Biochemist: The target is the CRISPR system Cms protein Csm2 from a Candidatus Aminicenantes bacterium.

Target sequence: MNYPKNFSSQSARPTPNNDNKVNEARIKKVLDGDAAEMNKYANELAEYYLPGKENEKLSTSQIRNFLDEIQKMKEFSANKLQLLRPKLAYAAGRHKGRVRDFRDLIEKLIEKTNKDNFDHFKNFVEAIVAYHRFHGGK

Starting minibinder: QSELSEEEEEELYQRFIAEYTRRFERAKAQGILDREEFDEVEEALADEGPREGYELLPKIKVRDQ

Co-folded model of the target and the binder:
């Protein structure tokens, strides 16, 4: 099958805010409690996770179920966070594209989450979900 | 092509999660947890399914002592 010939190269712009994937420096700021960065990054990520088609988007029910698992954790538990990873892999791995990038983000967040920043982790995930609903309408 | 029913796949997934959890807890308790080994199992789970993930779990290093 031929793909379109009109592929146009995009101009490469060095911008500090062109994060369409996992950004460890921004994750650090968010987990350190930078609320402005949390909202800005969560909004950008939520817009990125909106594929235009059903087979590539993260479903609202899968996001809700994952959020419910996190909400059930009243306090930090390293073991419980690590044990979310296979559940996320199972849920996300059946979808392609930006669902995989969402999994990568959450796995990086879990890696960097500890007792001191756990509330920031939960707030960030909830912000991503909230912005995702705002942009995608569901 | 695997032709697992939805019910059969869910049962394998639950067995996978139980075994994954037991191995993770043992490896962590023994101080020998190798994240890359668990990453490989998770990728098999994601790409192939719970049968393939489950079959890789015994390859994760834990001390038999």
């Amino acid at each position: 099958m031929n793909y379109p010939k009109n592929f146009s190269s995009q101009s490469a712009r060095p911008t500090p805010n062109n994060d369409n994937k996992v950004n460890e420096a921004r994750i650090k700021k968010v987990l350190d409690g930078d609320a402005a960065e949390m909202n800005k990054y969560a909004n950008e990520l939520a817009e990125y996770y909106l594929p235009g088609k059903e087979n590539e988007k993260l479903s609202t029910s899968q996001i809700r179920n994952f959020l419910d698992e996190i909400q059930k954790m009243k306090e930090f538990s390293a073991n419980k966070l690590q044990l979310l990873r296979p559940k996320l892999a199972y849920a996300a791995g059946r979808h392609k594209g930006r669902v995989r990038d969402f999994r990568d983000l959450i796995e990086k967040l879990i890696e960097k989450t500890n007792k001191d920043n756990f509330d920031h982790f939960k707030n960030f995930v909830e912000a991503i979900v909230a912005y995702h609903r705002f942009h995608g309408g569901k | 092509q695997s032709e697992l029913s939805e019910e059969e796949e869910e049962e394998l997934y639950q067995r996978f999660i139980a075994e994954y959890t037991r191995r993770f807890e043992r490896a962590k308790a023994q101080g020998i947890l190798d994240r890359e080994e668990f990453d490989e199992v998770e990728e098999a789970l994601a790409d192939e399914g719970p049968r393939e993930g489950y079959e890789l779990l015994p390859k994760i290093k834990v001390r038999d002592q």

Structural biologist: All structures and binding outcomes here are predicted, not measured.

Biochemist: What does mutating binder Glu9 to Asp, in helix 1, do?

Structural biologist: Glu9 hydrogen-bonds to target Tyr90 and salt-bridges to Arg94. The mutation is predicted to strengthen binding and enters the parent sequence. Asp9 keeps the bridge and hydrogen-bonds to target Gln62 instead. The shorter acid may seat the helix better, as binder Tyr13 and Phe16 gain packing.

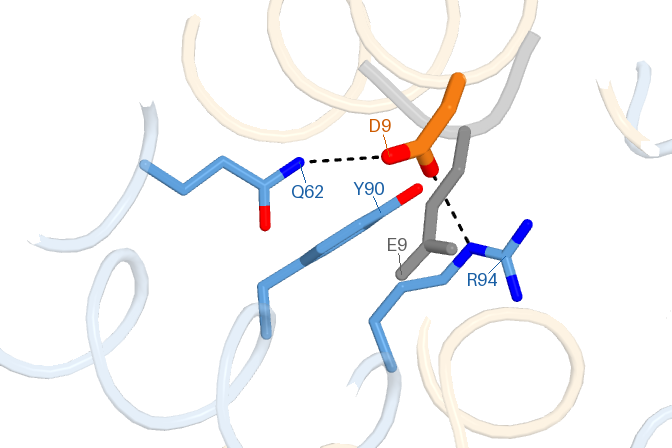
Glu9 to Asp near target Gln62, Tyr90 and Arg94, with the old side chain gray, the new orange and target residues blue. Each close-up shows one of several predicted models, with close polar atoms joined by dashes; the description keeps to bonds found in a majority of the models.

Biochemist: And binder Tyr13 to Asn, one turn along?

Structural biologist: Tyr13 lies against target Gln62, Lys87 and Tyr90. Replacing it is computed to be strongly unfavorable. Asn retains only Tyr90, probably being too small to span the ring's patch.

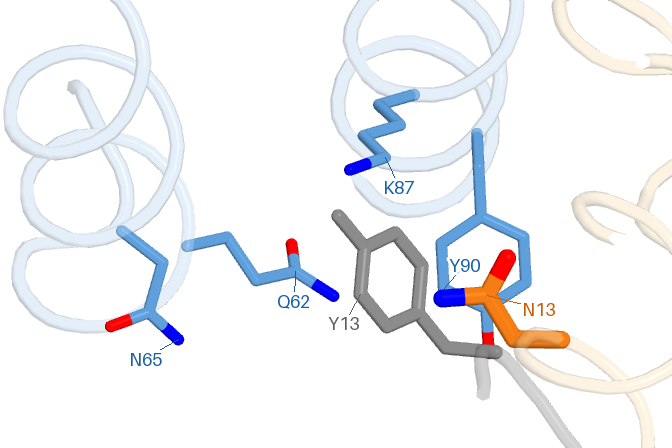
Tyr13 to Asn, with target Gln62, Asn65, Lys87 and Tyr90.

Biochemist: What about binder Asp9 to Gln?

Structural biologist: Asp9 engages target Gln62 and Arg94. This step is predicted to weaken binding greatly. Neutral Gln merely grazes target Tyr90, suggesting that the charge helps anchor helix 1.

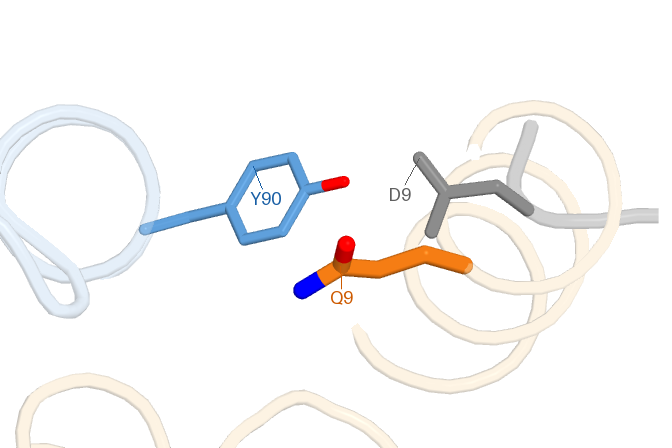
Asp9 to Gln beside target Tyr90.

Biochemist: Suppose binder Lys28 goes to Ala and Glu42 to Val?

Structural biologist: Lys28, in helix 1, touches target Asn79. Glu42, in helix 2, rests on target Arg85 and Pro86, salt-bridging the former but sitting near the like charge of Glu107. Predicted binding is essentially unchanged, so the parent sequence stays. Ala28 scarcely reaches Asn79, while Val42 keeps Pro86. Losing both attraction and repulsion may even out.

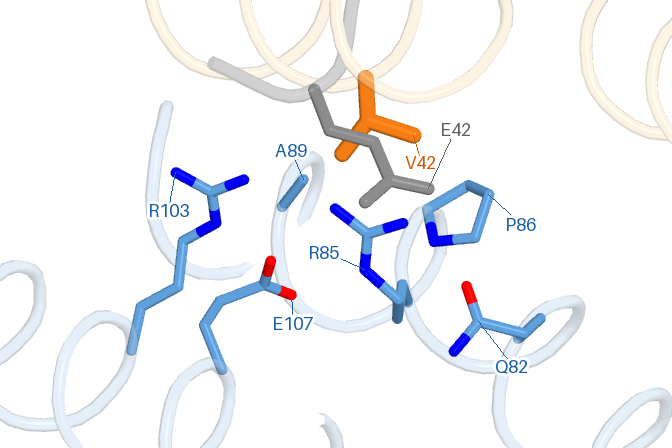
Glu42 to Val, with target Arg85, Pro86 and Glu107.

Biochemist: How about binder Leu45 to Ile with Pro58 to Leu?

Structural biologist: Leu45, in helix 2, covers target Ala89 and Tyr90; Pro58, in helix 3, brushes target Met1. The pair is computed to be neutral and is not kept. Leu58 makes no lasting contact, while Ile45 preserves both, plausibly through similar size and hydrophobicity.

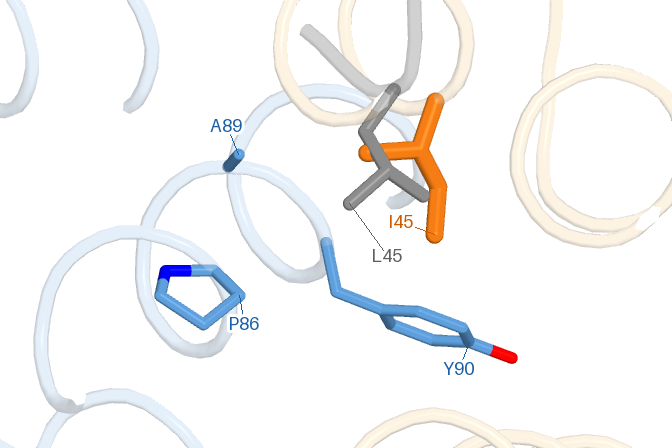
Leu45 to Ile, with target Pro86, Ala89 and Tyr90.

Biochemist: And binder Leu45 to Glu with Asp47 to Thr?

Structural biologist: Leu45 has that same packing, and nearby Asp47 salt-bridges to target Arg100. Together the mutations are predicted to diminish binding sharply. Neither new residue holds the target, and the binder shifts. Charge on a hydrophobic patch, the missing bridge, or both could be responsible.

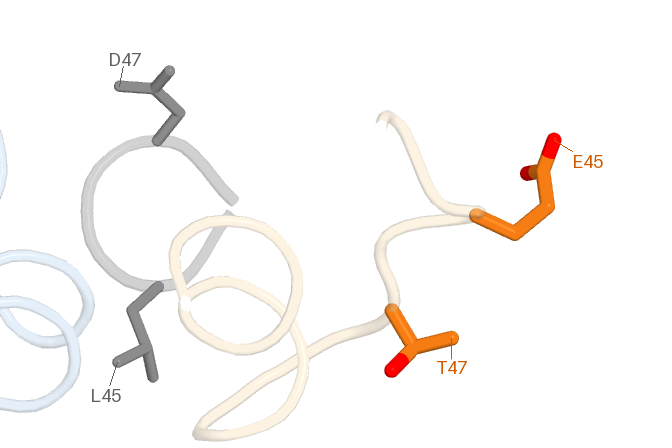
Leu45 to Glu and Asp47 to Thr, with no target residue close enough to draw.

Biochemist: What happens with binder Arg35 to Lys and Glu42 to Val?

Structural biologist: Arg35, in helix 2, has no stable target contact in the parent sequence; Glu42 sits on target Arg85 and Pro86, near Glu107. This step is predicted to boost binding, and both mutations carry forward. Val42 packs on Arg85 and Pro86 without repelling Glu107, which may help. Lys35 lies near the like-charged Arg85, hardly an obvious benefit, but neither mutation can be credited alone.

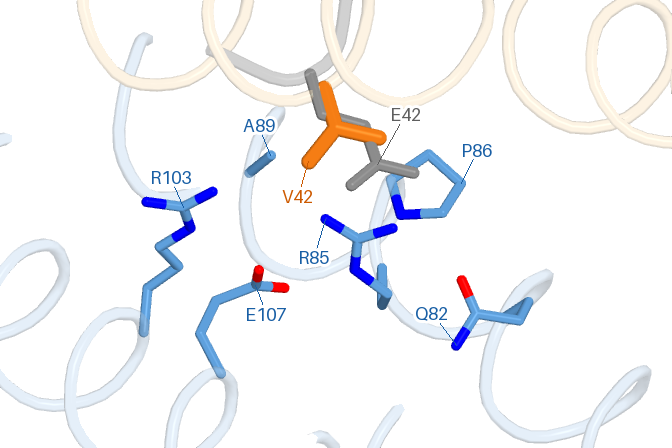
Glu42 to Val among target Gln82, Arg85, Pro86 and Glu107.

Biochemist: What of binder Glu19 to Gln with Glu48 to His?

Structural biologist: Glu19, in helix 1, leans on target Met1; Glu48, in helix 2, skims target Gln10 and Lys96. The combination is computed to be unfavorable. Both lose touch, and binder Tyr13 and Phe16 give up packing, so the shifted pose may be the cost.

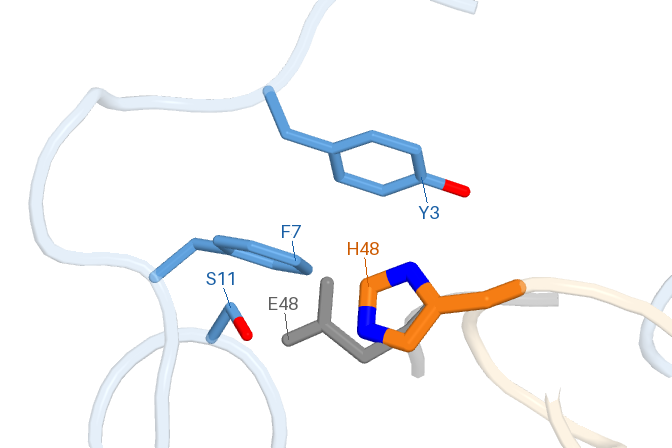
Glu48 to His, with target Tyr3, Phe7 and Ser11.

Biochemist: And binder Glu48 to Leu by itself?

Structural biologist: Glu48 has only those glancing contacts, and its replacement is predicted to weaken binding. Leu just brushes target Lys96. Contacts explain little, though an acid may suit that basic neighborhood.

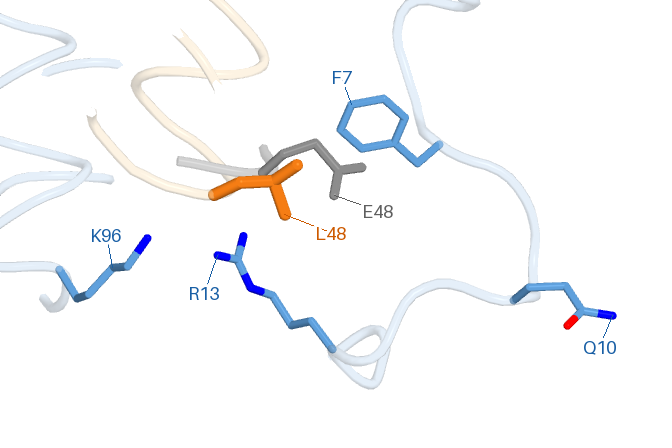
Glu48 to Leu, with target Phe7, Gln10, Arg13 and Lys96.

Biochemist: Take binder Phe24 to Ile with Leu45 to Arg.

Structural biologist: Phe24, in helix 1, packs against target Asn79, Gln82 and Leu83; Leu45 now covers target Pro86, Ala89 and Tyr90. The result is computed to be highly unfavorable. No reliable placement emerges, so new contacts are unknown. Shrinking one hydrophobic anchor while charging another is a plausible cause.

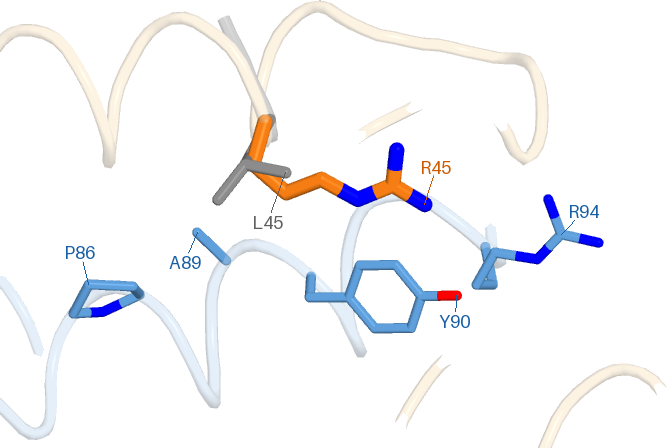
Leu45 to Arg, with target Pro86, Ala89, Tyr90 and Arg94.

Biochemist: What about binder Gln1 to Asn and Asp47 to Tyr?

Structural biologist: Gln1, in the terminal loop, has no regular partner, while Asp47 pairs with target Arg100. These mutations are predicted to diminish binding. Asn1 stays free, and Tyr47 packs on target Arg13 and Arg100. That probably fails to repay the lost salt bridge and looser helix 1 packing.

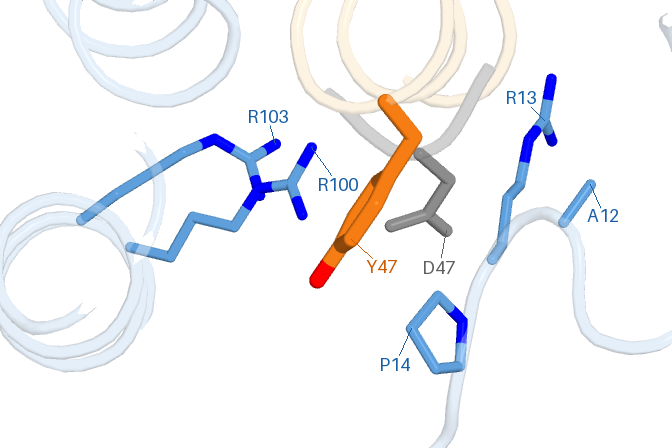
Asp47 to Tyr, with target Arg13, Arg100 and Arg103.

Biochemist: And binder Asp9 to Phe with Ile17 to Ala?

Structural biologist: Asp9 bridges to target Arg94, and Ile17, mid-helix 1, nestles against target Pro86 and Lys87. A large weakening of binding is predicted. Phe9 packs on target Tyr90 and Arg94, while Ala17 loses contact. The ring apparently cannot replace a charge pair and a hydrophobic anchor.

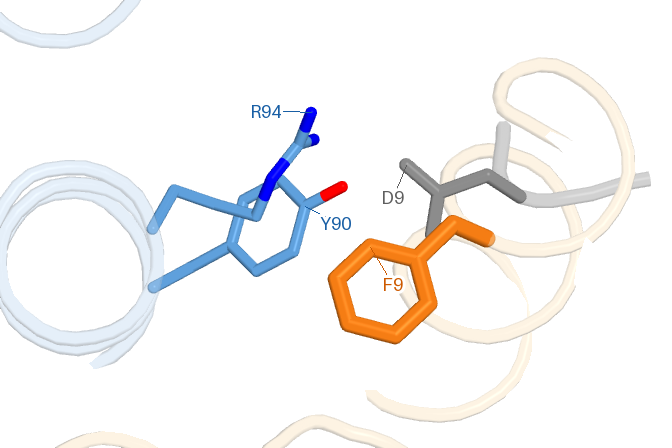
Asp9 to Phe beside target Tyr90 and Arg94.

Biochemist: How do binder Glu25 to Ile and Gly49 to His fare?

Structural biologist: Glu25, in helix 1, rests on target Leu83; Gly49, in the loop before helix 3, grazes target Gly93. They are computed to be very unfavorable. Ile25 hardly meets Leu83, and His49 has no firm contact. Such small losses leave the drop unexplained, though the turn may need glycine's flexibility.

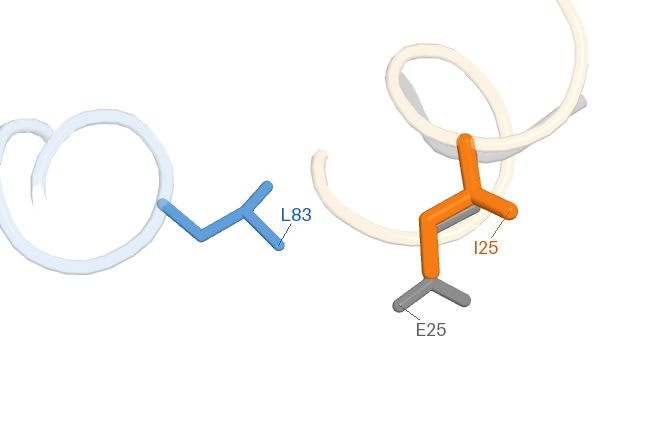
Glu25 to Ile beside target Leu83.

Biochemist: And binder Gln1 to Lys?

Structural biologist: Gln1 holds nothing on the target. The mutation is predicted to leave binding about the same and is not adopted. Lys1 also finds no steady partner, which likely explains the indifference.

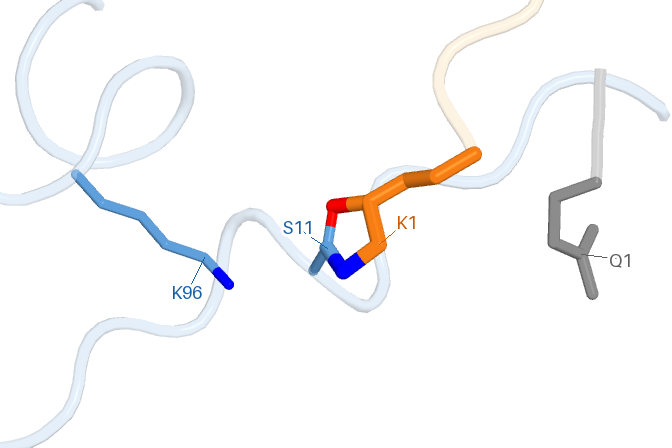
Gln1 to Lys, with target Ser11 and Lys96.

Biochemist: What if binder Glu25 becomes Ala and Val42 returns to Glu?

Structural biologist: Glu25 touches target Leu83, and Val42 sits on target Arg85 and Pro86. This step is computed to be unfavorable. Ala25 loses Leu83; Glu42 keeps the packing and regains both the Arg85 bridge and the Glu107 repulsion. Either mutation could contribute.

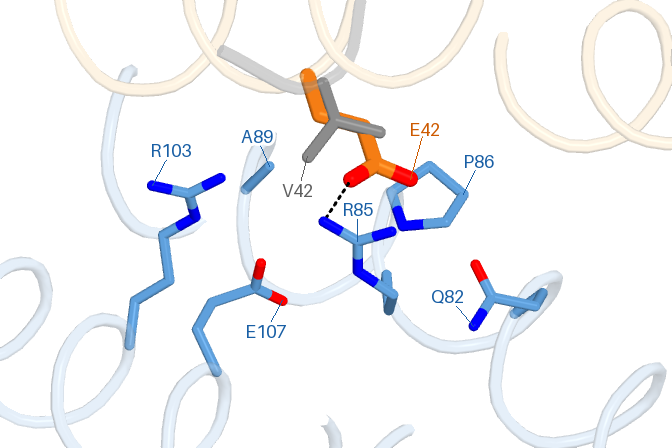
Val42 to Glu, with target Arg85, Pro86 and Glu107.

Biochemist: And binder Val42 to Leu with Leu45 to Phe?

Structural biologist: Both flank target Pro86, with Val42 also on Arg85 and Leu45 on Ala89 and Tyr90. Enlarging them is predicted to diminish binding severely. Leu42 adds Ala89, Phe45 loses Pro86, and the binder moves, perhaps through crowding.

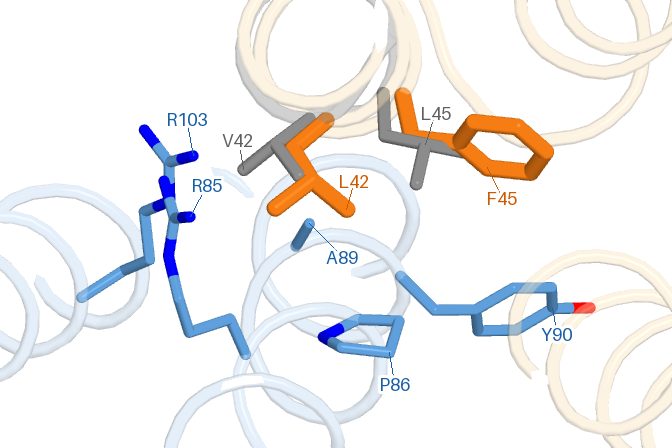
Val42 to Leu and Leu45 to Phe, with target Arg85, Pro86, Ala89 and Tyr90.

Biochemist: Which design is best overall?

Structural biologist: The one carrying Glu9 to Asp, Arg35 to Lys and Glu42 to Val, which is predicted to bind far more strongly than the starting minibinder.

Final sequence: QSELSEEEDEELYQRFIAEYTRRFERAKAQGILDKEEFDEVVEALADEGPREGYELLPKIKVRDQ

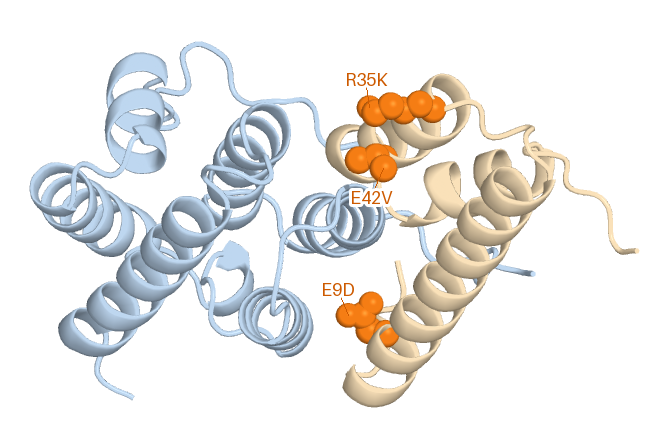
The final complex, with the target pale blue, the binder pale orange and mutated side chains as orange spheres.

Biochemist: So what does this target want from a binder?

Structural biologist: The predictions favor hydrophobic cover over target Leu83, Pro86, Ala89 and Tyr90: aromatics at binder positions 13, 16, 20 and 24, Ile17, compact Val42, and Leu or Ile at 45. Binder acids meet the surrounding target arginines, with Asp9 on Arg94, Asp39 on Arg85, Glu43 on Arg103 and Asp47 on Arg100. Helix 3 adds Pro50, Arg51, Tyr54 and Leu57 against the target's N-terminus, though those go unvaried.

The predictions argue against neutralizing Asp9, shrinking Tyr13 or replacing Glu48. Less certainly, since the evidence comes from paired mutations, they discourage charge or extra bulk at binder position 45, trimming Ile17 or Phe24, and replacing Glu25, Asp47 or Gly49.